Scientist: The target is UPF0122 protein GX717_06285 from Clostridiaceae bacterium: MAEAALMLDFYGALLTPRSVETMSLYYNEDLSLAEIAYHFDISRQSVHDTLKRGRRQLLDYESKLGLVAKARCRRSCIEQINSALLAGDIDQVYIHLQHMAELE

The starting minibinder is: SAAENAVIVASVKQNIYDKAEALLKLHRKGKISEEKLGEVLEGLSKEVIENFRKKNAEYPSVDEGVEELEDYVEDLLEEFAEKASQ

This is the structural model for those sequences.
């Protein structure tokens, strides 16, 4: 799912390299468990366990750090900025830029 | 941990960069000068860095994170001044 890929972008540095590789193949490359298992020469159960543990780790980091939630709010502000730019509403652009700064 | 702090710093850099891009768009539409772009970007970036420092004061590496962000902002201001002069 797109959310898992985003969490991996933010938190991948906090996971083991094998977890990142396995999750990337599954979420970014859309490989099946069997294809990933073949790629690493391991069992499908091992791939499943790695994905399950990696997903739990990503959710735990998001609960603690909230970076995906902040990125979504930032993305919403950027969409509002783009709309304000098209409308020529400079004051709204500055308002949304300030909101983005306050998110951090 | 220091690793968690580094991940947060990367997210803050993205926030600053996205604001720089929005300001460049205003400049290219003729709505602000290159000088104004720099002033606003610097002001917003200082606010973001101060918020980072306050929210992450518990991390031992927070001061290193602040320095990294300040260096990033200096590089970014130069980058976007160059883009604005094109």
């Amino acid at each position: 799912m797109a959310e898992a890929a985003l969490m991996l972008d933010f938190y991948g540095a906090l996971l083991t390299p094998r977890s990142v590789e396995t999750m990337s193949l599954y979420y970014n490359e859309d490989l099946s468990l069997a294809e990933i298992a073949y790629h690493f020469d391991i069992s499908r159960q091992s791939v499943h366990d790695t994905l399950k543990r990696g997903r739990r780790q990503l959710l735990d980091y998001e609960s603690k750090l909230g970076l995906v939630a902040k990125a979504r709010c930032r993305r919403s502000c950027i969409e509002q900025i783009n709309s304000a730019l098209l409308a020529g509403d400079i004051d709204q652009v500055y308002i949304h830029l300030q909101h983005m700064a306050e998110l951090e | 941990s220091a690793a968690e702090n580094a991940v947060i710093v990367a997210s803050v850099k993205q926030n600053i960069y996205d604001k720089a891009e929005a300001l460049l768009k205003l400049h290219r539409k003729g709505k602000i000068s290159e000088e104004k772009l720099g002033e606003v970007l610097e002001g917003l970036s200082k606010e973001v860095i101060e918020n980072f420092r306050k929210k992450n004061a518990e991390y031992p590496s927070v001061d290193e994170g602040v320095e990294e962000l300040e260096d990033y902002v200096e590089d970014l201001l130069e980058e976007f001044a160059e883009k604005a002069s094109q």

Colleague: All structures and outcomes here are computed predictions, with no binding measured.

Scientist: Do the binder changes K19->Y, A22->P and L44->M strengthen, weaken or preserve binding?

Colleague: They strengthen it, by this estimate, and become the running best. In the binder's first helix, Y19 keeps lysine's contact with target M100 but loses L97 and A101, while P22 adds target L97 to I81. In the second helix, M44 stays on target L97 and leaves Q98. Binder L26 and K29 also lose some packing. Proline usually strains a helix, and these contacts don't readily explain the gain.

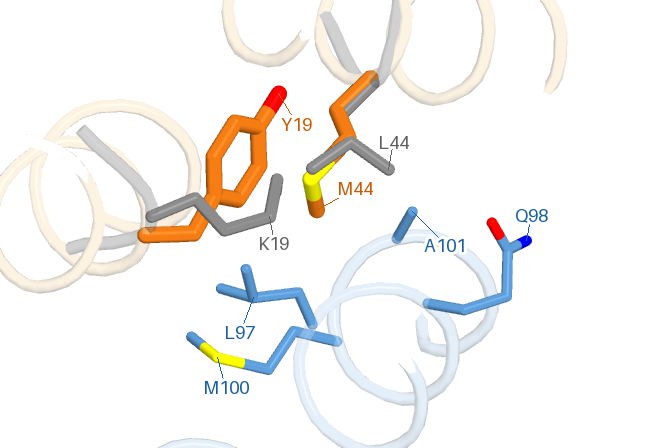
L44->M and K19->Y, with old side chains gray, new ones orange, and target L97, Q98, M100 and A101 blue. In every panel, a dashed line is a polar contact in that particular model; the text follows the consensus of the predictions, so the two can differ.

Scientist: Would E4->R, V7->I and V12->T disrupt binding?

Colleague: Yes, severely, in the prediction. In the running best, binder E4 forms a salt bridge with target K64, V7 rests on target Y11 and L14, and V12 meets target E104. The variant cannot be placed reliably. Arginine may repel K64, though this step doesn't isolate it.

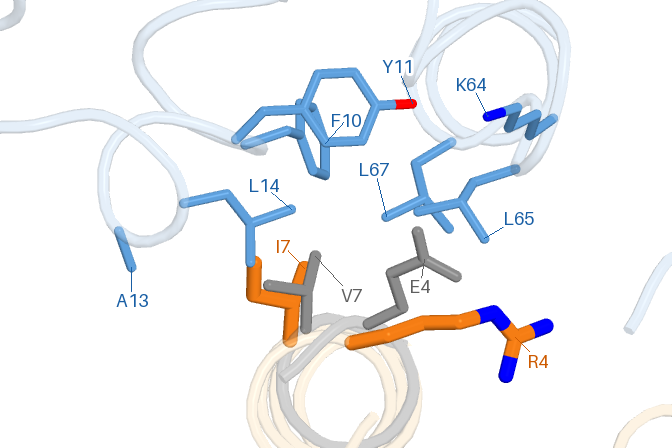
V7->I and E4->R beside target Y11, L14, K64 and L65.

Scientist: Were the binder to carry A3->E, N15->L and E58->D, how would it fare?

Colleague: Likely worse than the running best. Binder N15 hydrogen-bonds to target E104, whereas leucine only lies against R74, M100 and E104. Binder N51 also loses its bond to the target's A101 backbone. Positions 3 and 58 make little or no contact either way, so a greasy side chain between charged residues is the likelier cost.

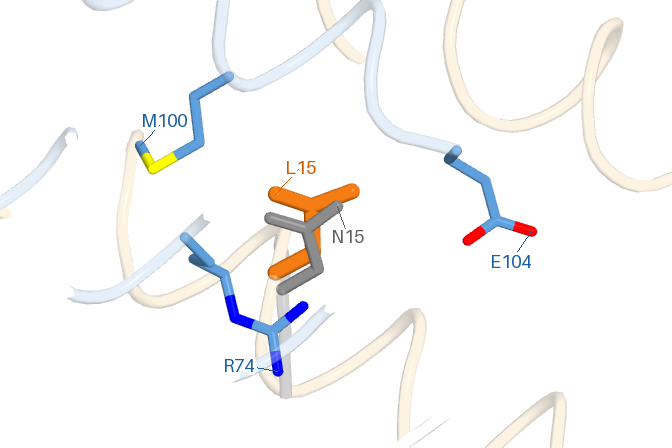
N15->L among target R74, M100 and E104.

Scientist: Would V12->H, L23->Y and K36->V tighten or loosen the grip?

Colleague: Loosen it greatly, as modelled. Beforehand, binder V12 sits against target E104, L23 covers target L97, and K36 grazes target Y94. The rings at 12 and 23 might crowd the first helix's binding face, but there is no dependable pose to confirm that.

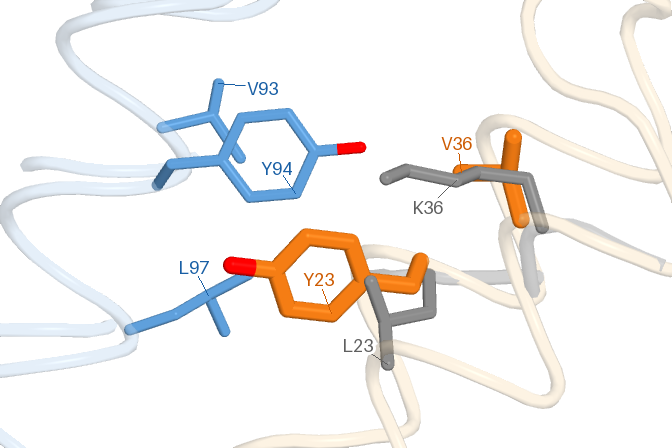
L23->Y and K36->V laid onto the earlier design's pose, near target V93, Y94 and L97.

Scientist: Should E4->R, I8->F and L26->Y be considered a downgrade?

Colleague: Yes, a large predicted downgrade, with the binder's placement uncertain. Arginine again removes the acid that pairs with target K64. Binder I8 had only brushed target L65 and L67, and L26 had leaned on target L85. Either the charge reversal or the aromatic bulk could be responsible.

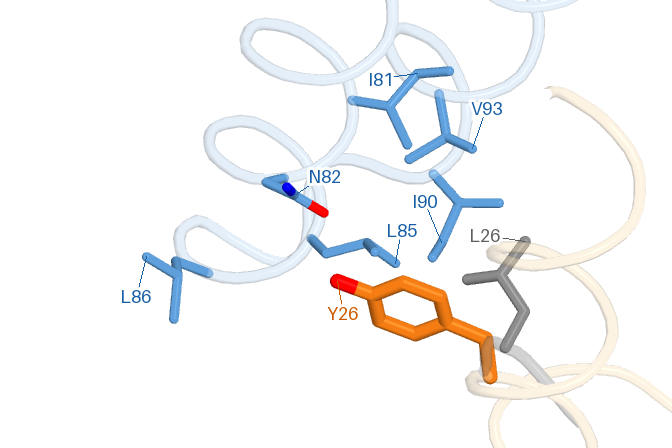
L26->Y laid onto the earlier design's pose, near target I81, L85, I90 and V93.

Scientist: Suppose someone swaps in E4->D, M44->V and N51->R. Is that an upgrade?

Colleague: No, a steep computed downgrade, with no trustworthy pose. Aspartate keeps the charge but may fall short of target K64. Valine is shorter than the methionine touching target L97, and less suited to a helix. Arginine replaces an asparagine bonded to the target's A101 backbone. Any of these might matter.

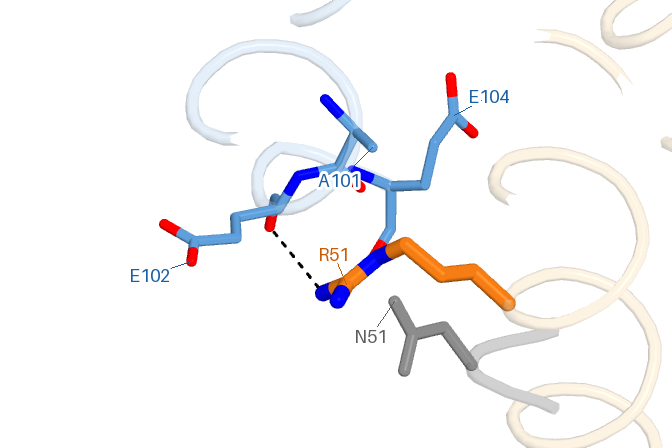
N51->R near target A101, E102 and E104.

Scientist: What is your best estimate for V7->T, L26->F and K29->S?

Colleague: Weaker binding, by this estimate. Binder V7 nestles against target Y11 and L14, while the more polar threonine only skims that patch. F26 keeps target L85 and reaches I90, but binder K31 loses I90, and S29 gives up a faint touch on target L85. Poorer hydrophobic packing at 7 is one plausible cause.

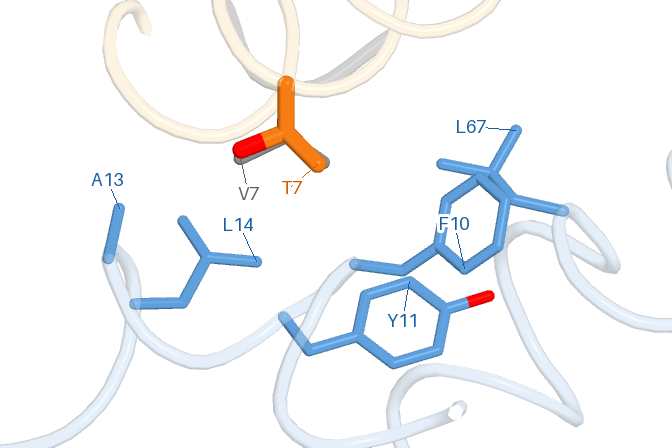
V7->T beside target F10, Y11, L14 and L67.

Scientist: Would N15->S, Y19->I and K31->L disrupt binding?

Colleague: No, they enhance predicted binding and carry forward. Binder S15 hydrogen-bonds to both target R74 and E104, where asparagine bonded only to E104. I19 trades target M100 for L97 and A101, a nonpolar surface that should suit isoleucine. In the loop, L31 contacts target I90 as lysine did. Binder D18 and L26 gain target M100 and V93 respectively, although binder N51 loses its backbone bond.

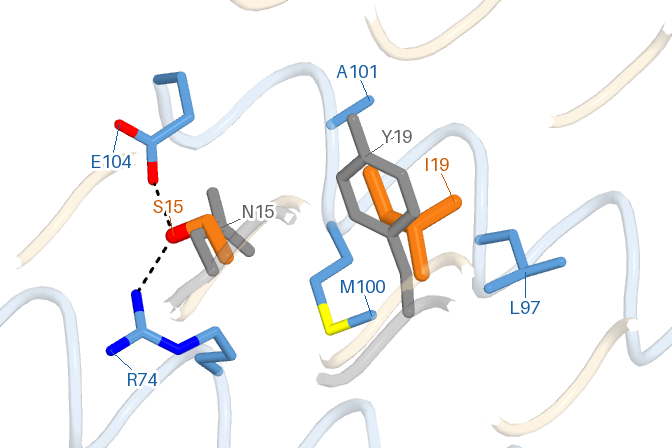
N15->S and Y19->I with target R74, L97, M100, A101 and E104.

Scientist: How would the binder fare with S15->N, D18->E and L31->K?

Colleague: Likely on par with the running best, which stays. Binder N15 bonds to target E104 and the M100 backbone, while binder Q14 takes over the hydrogen bond to target R74. E18 keeps the salt bridge to R74, and K31 still meets target I90. Undoing two of the previous changes costs little, which hints that I19 mattered there, though E18 clouds the comparison.

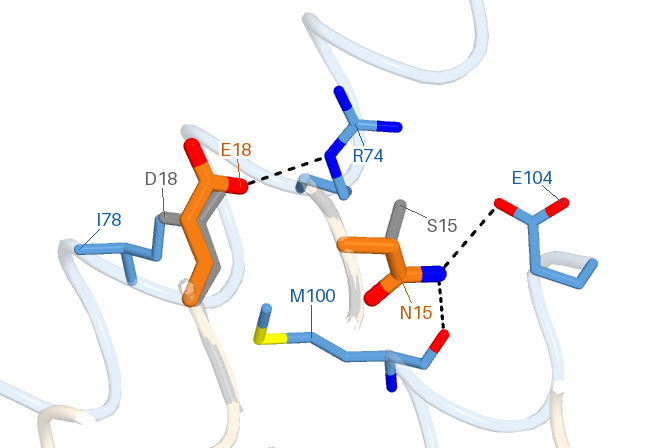
D18->E and S15->N with target R74, I78, M100 and E104.

Scientist: Would A3->P, Q14->Y and L23->M tighten or loosen the grip?

Colleague: Loosen it sharply, in the prediction. Binder positions 3 and 14 still just graze target L14 and R74, and M23 keeps target L97 while adding Y94. The contacts don't explain this loss.

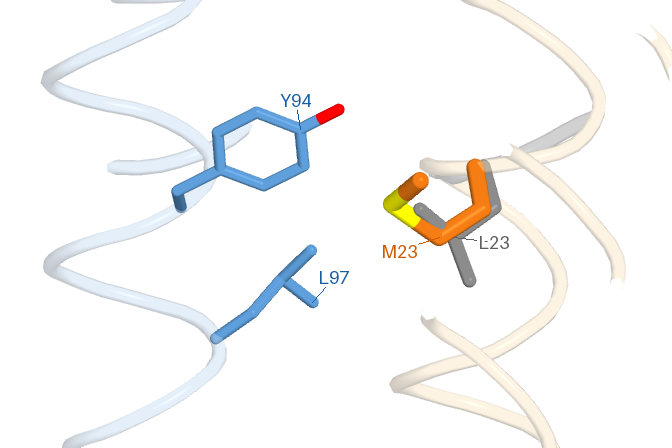
L23->M beside target Y94 and L97.

Scientist: Is a variant with S15->E, L23->V and N51->Y a downgrade?

Colleague: Yes, a large one as computed, and its pose is unresolved. Glutamate puts a negative charge where serine bonded to target E104, valine may not reach target L97 as leucine did, and tyrosine adds bulk where asparagine touched E104. Repulsion, lost packing and crowding are all possible.

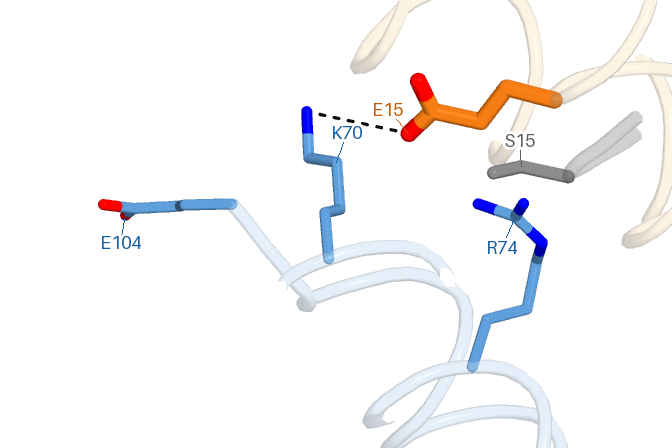
S15->E near target K70, R74 and E104.

Scientist: Suppose the binder takes S15->D, D18->W and P22->Y. Is that an upgrade?

Colleague: No, a predicted downgrade. Binder D15 forms salt bridges with target K70 and R74 but sits near the like-charged E104. W18 loses aspartate's bridge to target R74. Y22 spreads onto target I78, N82 and L85, while binder K25 and L26 come off L85. The rings may gain their contacts at the expense of more useful ones.

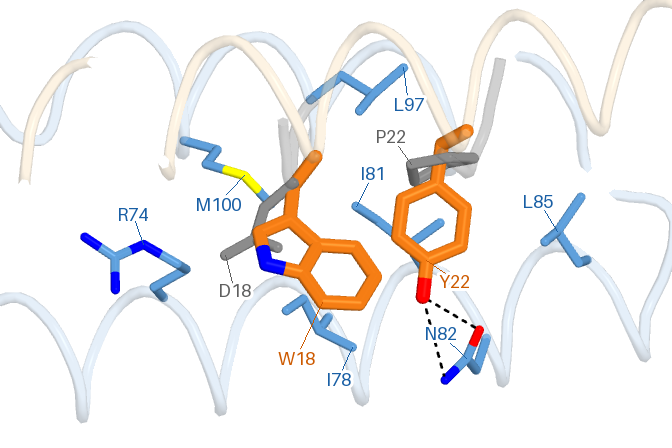
P22->Y and D18->W with target R74, I78, I81, N82 and L85.

Scientist: Do S11->D, I16->L and S61->T strengthen, weaken or preserve binding?

Colleague: They strengthen it, by this estimate, giving a new running best. Binder D11 keeps serine's contact with target L67 and adds salt bridges to K70 and R74, despite lying near target E104. Binder positions 16 and 61 have no lasting contact before or after. The new charge pairing is therefore the likeliest explanation, though it isn't tested alone.

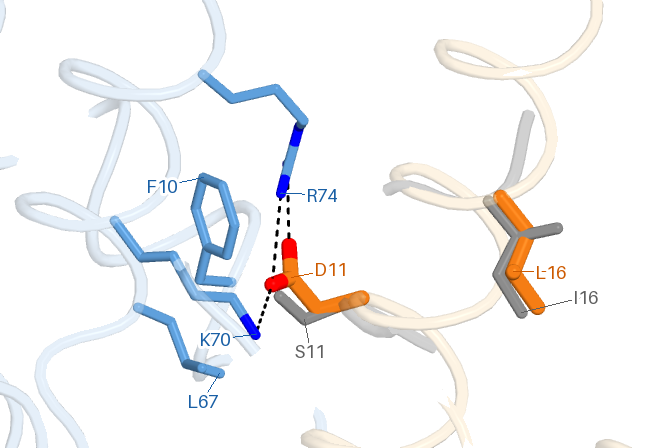
S11->D and I16->L with target F10, L67, K70 and R74.

Scientist: Would D11->S, P22->L and K29->A disrupt binding?

Colleague: Yes, modelled binding weakens. Serine gives up the bridges to target K70 and R74, and A29 leaves target L85. L22 adds target I78 and M100, but binder I19 and L23 both lose target L97. As with tyrosine, a larger residue at 22 may displace its neighbours, though the lost bridges could also account for the result.

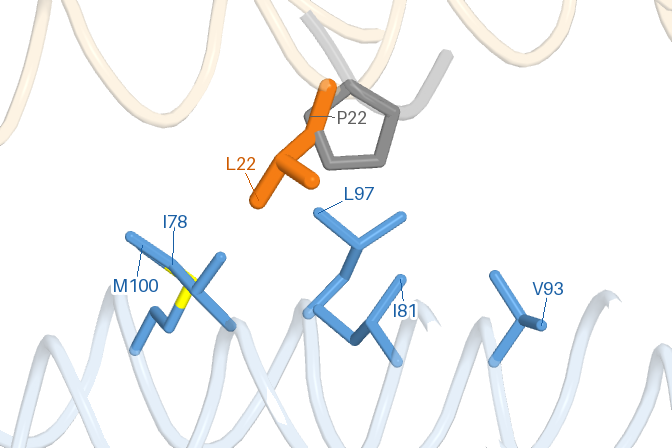
P22->L among target I78, I81, V93, L97 and M100.

Scientist: Were the binder to carry E4->Q, E47->S and V48->L, how would it compare?

Colleague: Likely worse than the running best. Binder Q4 turns the salt bridge with target K64 into a hydrogen bond and loses L65. S47 escapes the like charge of target E102 but forfeits a hydrogen bond to Q98. L48 touches target A101 and E104 just as valine did, so the diminished polar contacts seem the more probable cause.

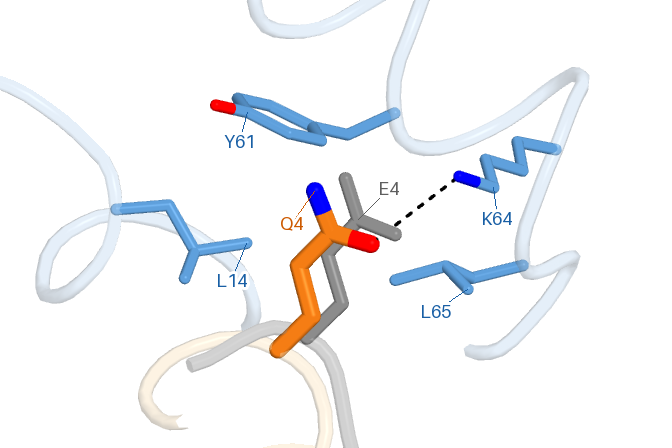
E4->Q beside target L14, Y61, K64 and L65.

Scientist: Would D18->E, L26->E and I32->V tighten or loosen the grip?

Colleague: Loosen it greatly, as predicted. Binder E18 retains the bridge to target R74 but loses M100, and loop position 32 remains peripheral. L26 had lain against target L85 and V93, whereas glutamate puts a charge against the nonpolar L85 and I90. Since E18 appeared in an earlier neutral step, E26 is the main suspect.

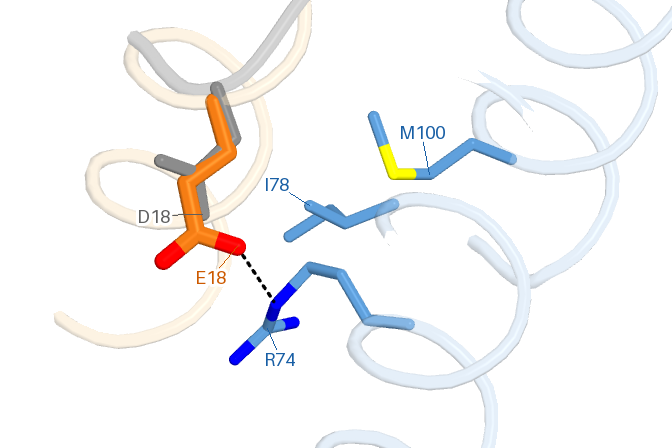
D18->E with target R74, I78 and M100.

Scientist: Should L23->A, E47->D and K55->G count as a downgrade?

Colleague: Yes, a computed downgrade. Binder A23 loses target L97, D47 loses the bond to target Q98, and G55 drops a light touch on target L103 and E104. All three side chains are shorter, so lack of reach may be the common problem.

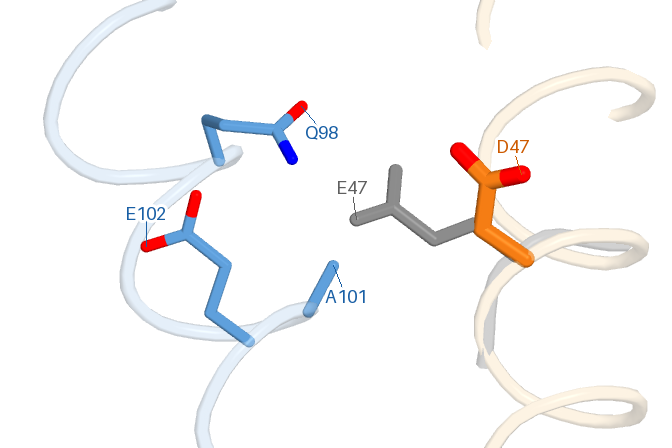
E47->D near target Q98, A101 and E102.

Scientist: Which design is best overall?

Colleague: The one carrying S11->D, N15->S, I16->L, K19->I, A22->P, K31->L, L44->M and S61->T. It is predicted to be far better than the start, with a confidently modelled interface: SAAENAVIVADVKQSLYDIAEPLLKLHRKGLISEEKLGEVLEGMSKEVIENFRKKNAEYPTVDEGVEELEDYVEDLLEEFAEKASQ

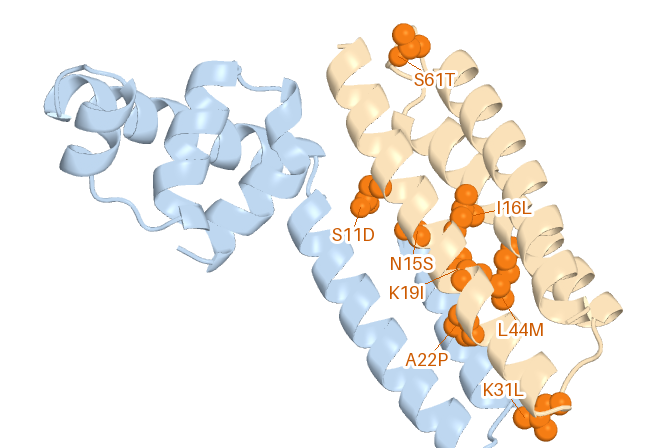
The final complex, with the target pale blue, the binder pale orange, and side chains that differ from the start as orange spheres.

Scientist: What does this target want from a binder?

Colleague: The changes came in groups, so each position's role is inferred. The predictions favor acids along the binder's first helix: glutamate at 4 for target K64, aspartate at 11 for target K70 and R74, and an acid at 18 for R74. Position 15, beside target E104, suits a neutral hydrogen-bonding residue such as serine or asparagine.

They also favor moderately sized nonpolar side chains, with binder I19, P22, L23 and M44 surrounding target L97, binder L26 on target L85 and V93, and binder V7 on target L14. On the second helix, E47 has the length to reach target Q98, while loop position 31 appears to accept leucine or lysine.

The predictions disfavor variants that replace binder E4 or L23, put leucine or an acid at 15, enlarge 22, or place a charge or an aromatic ring at 26.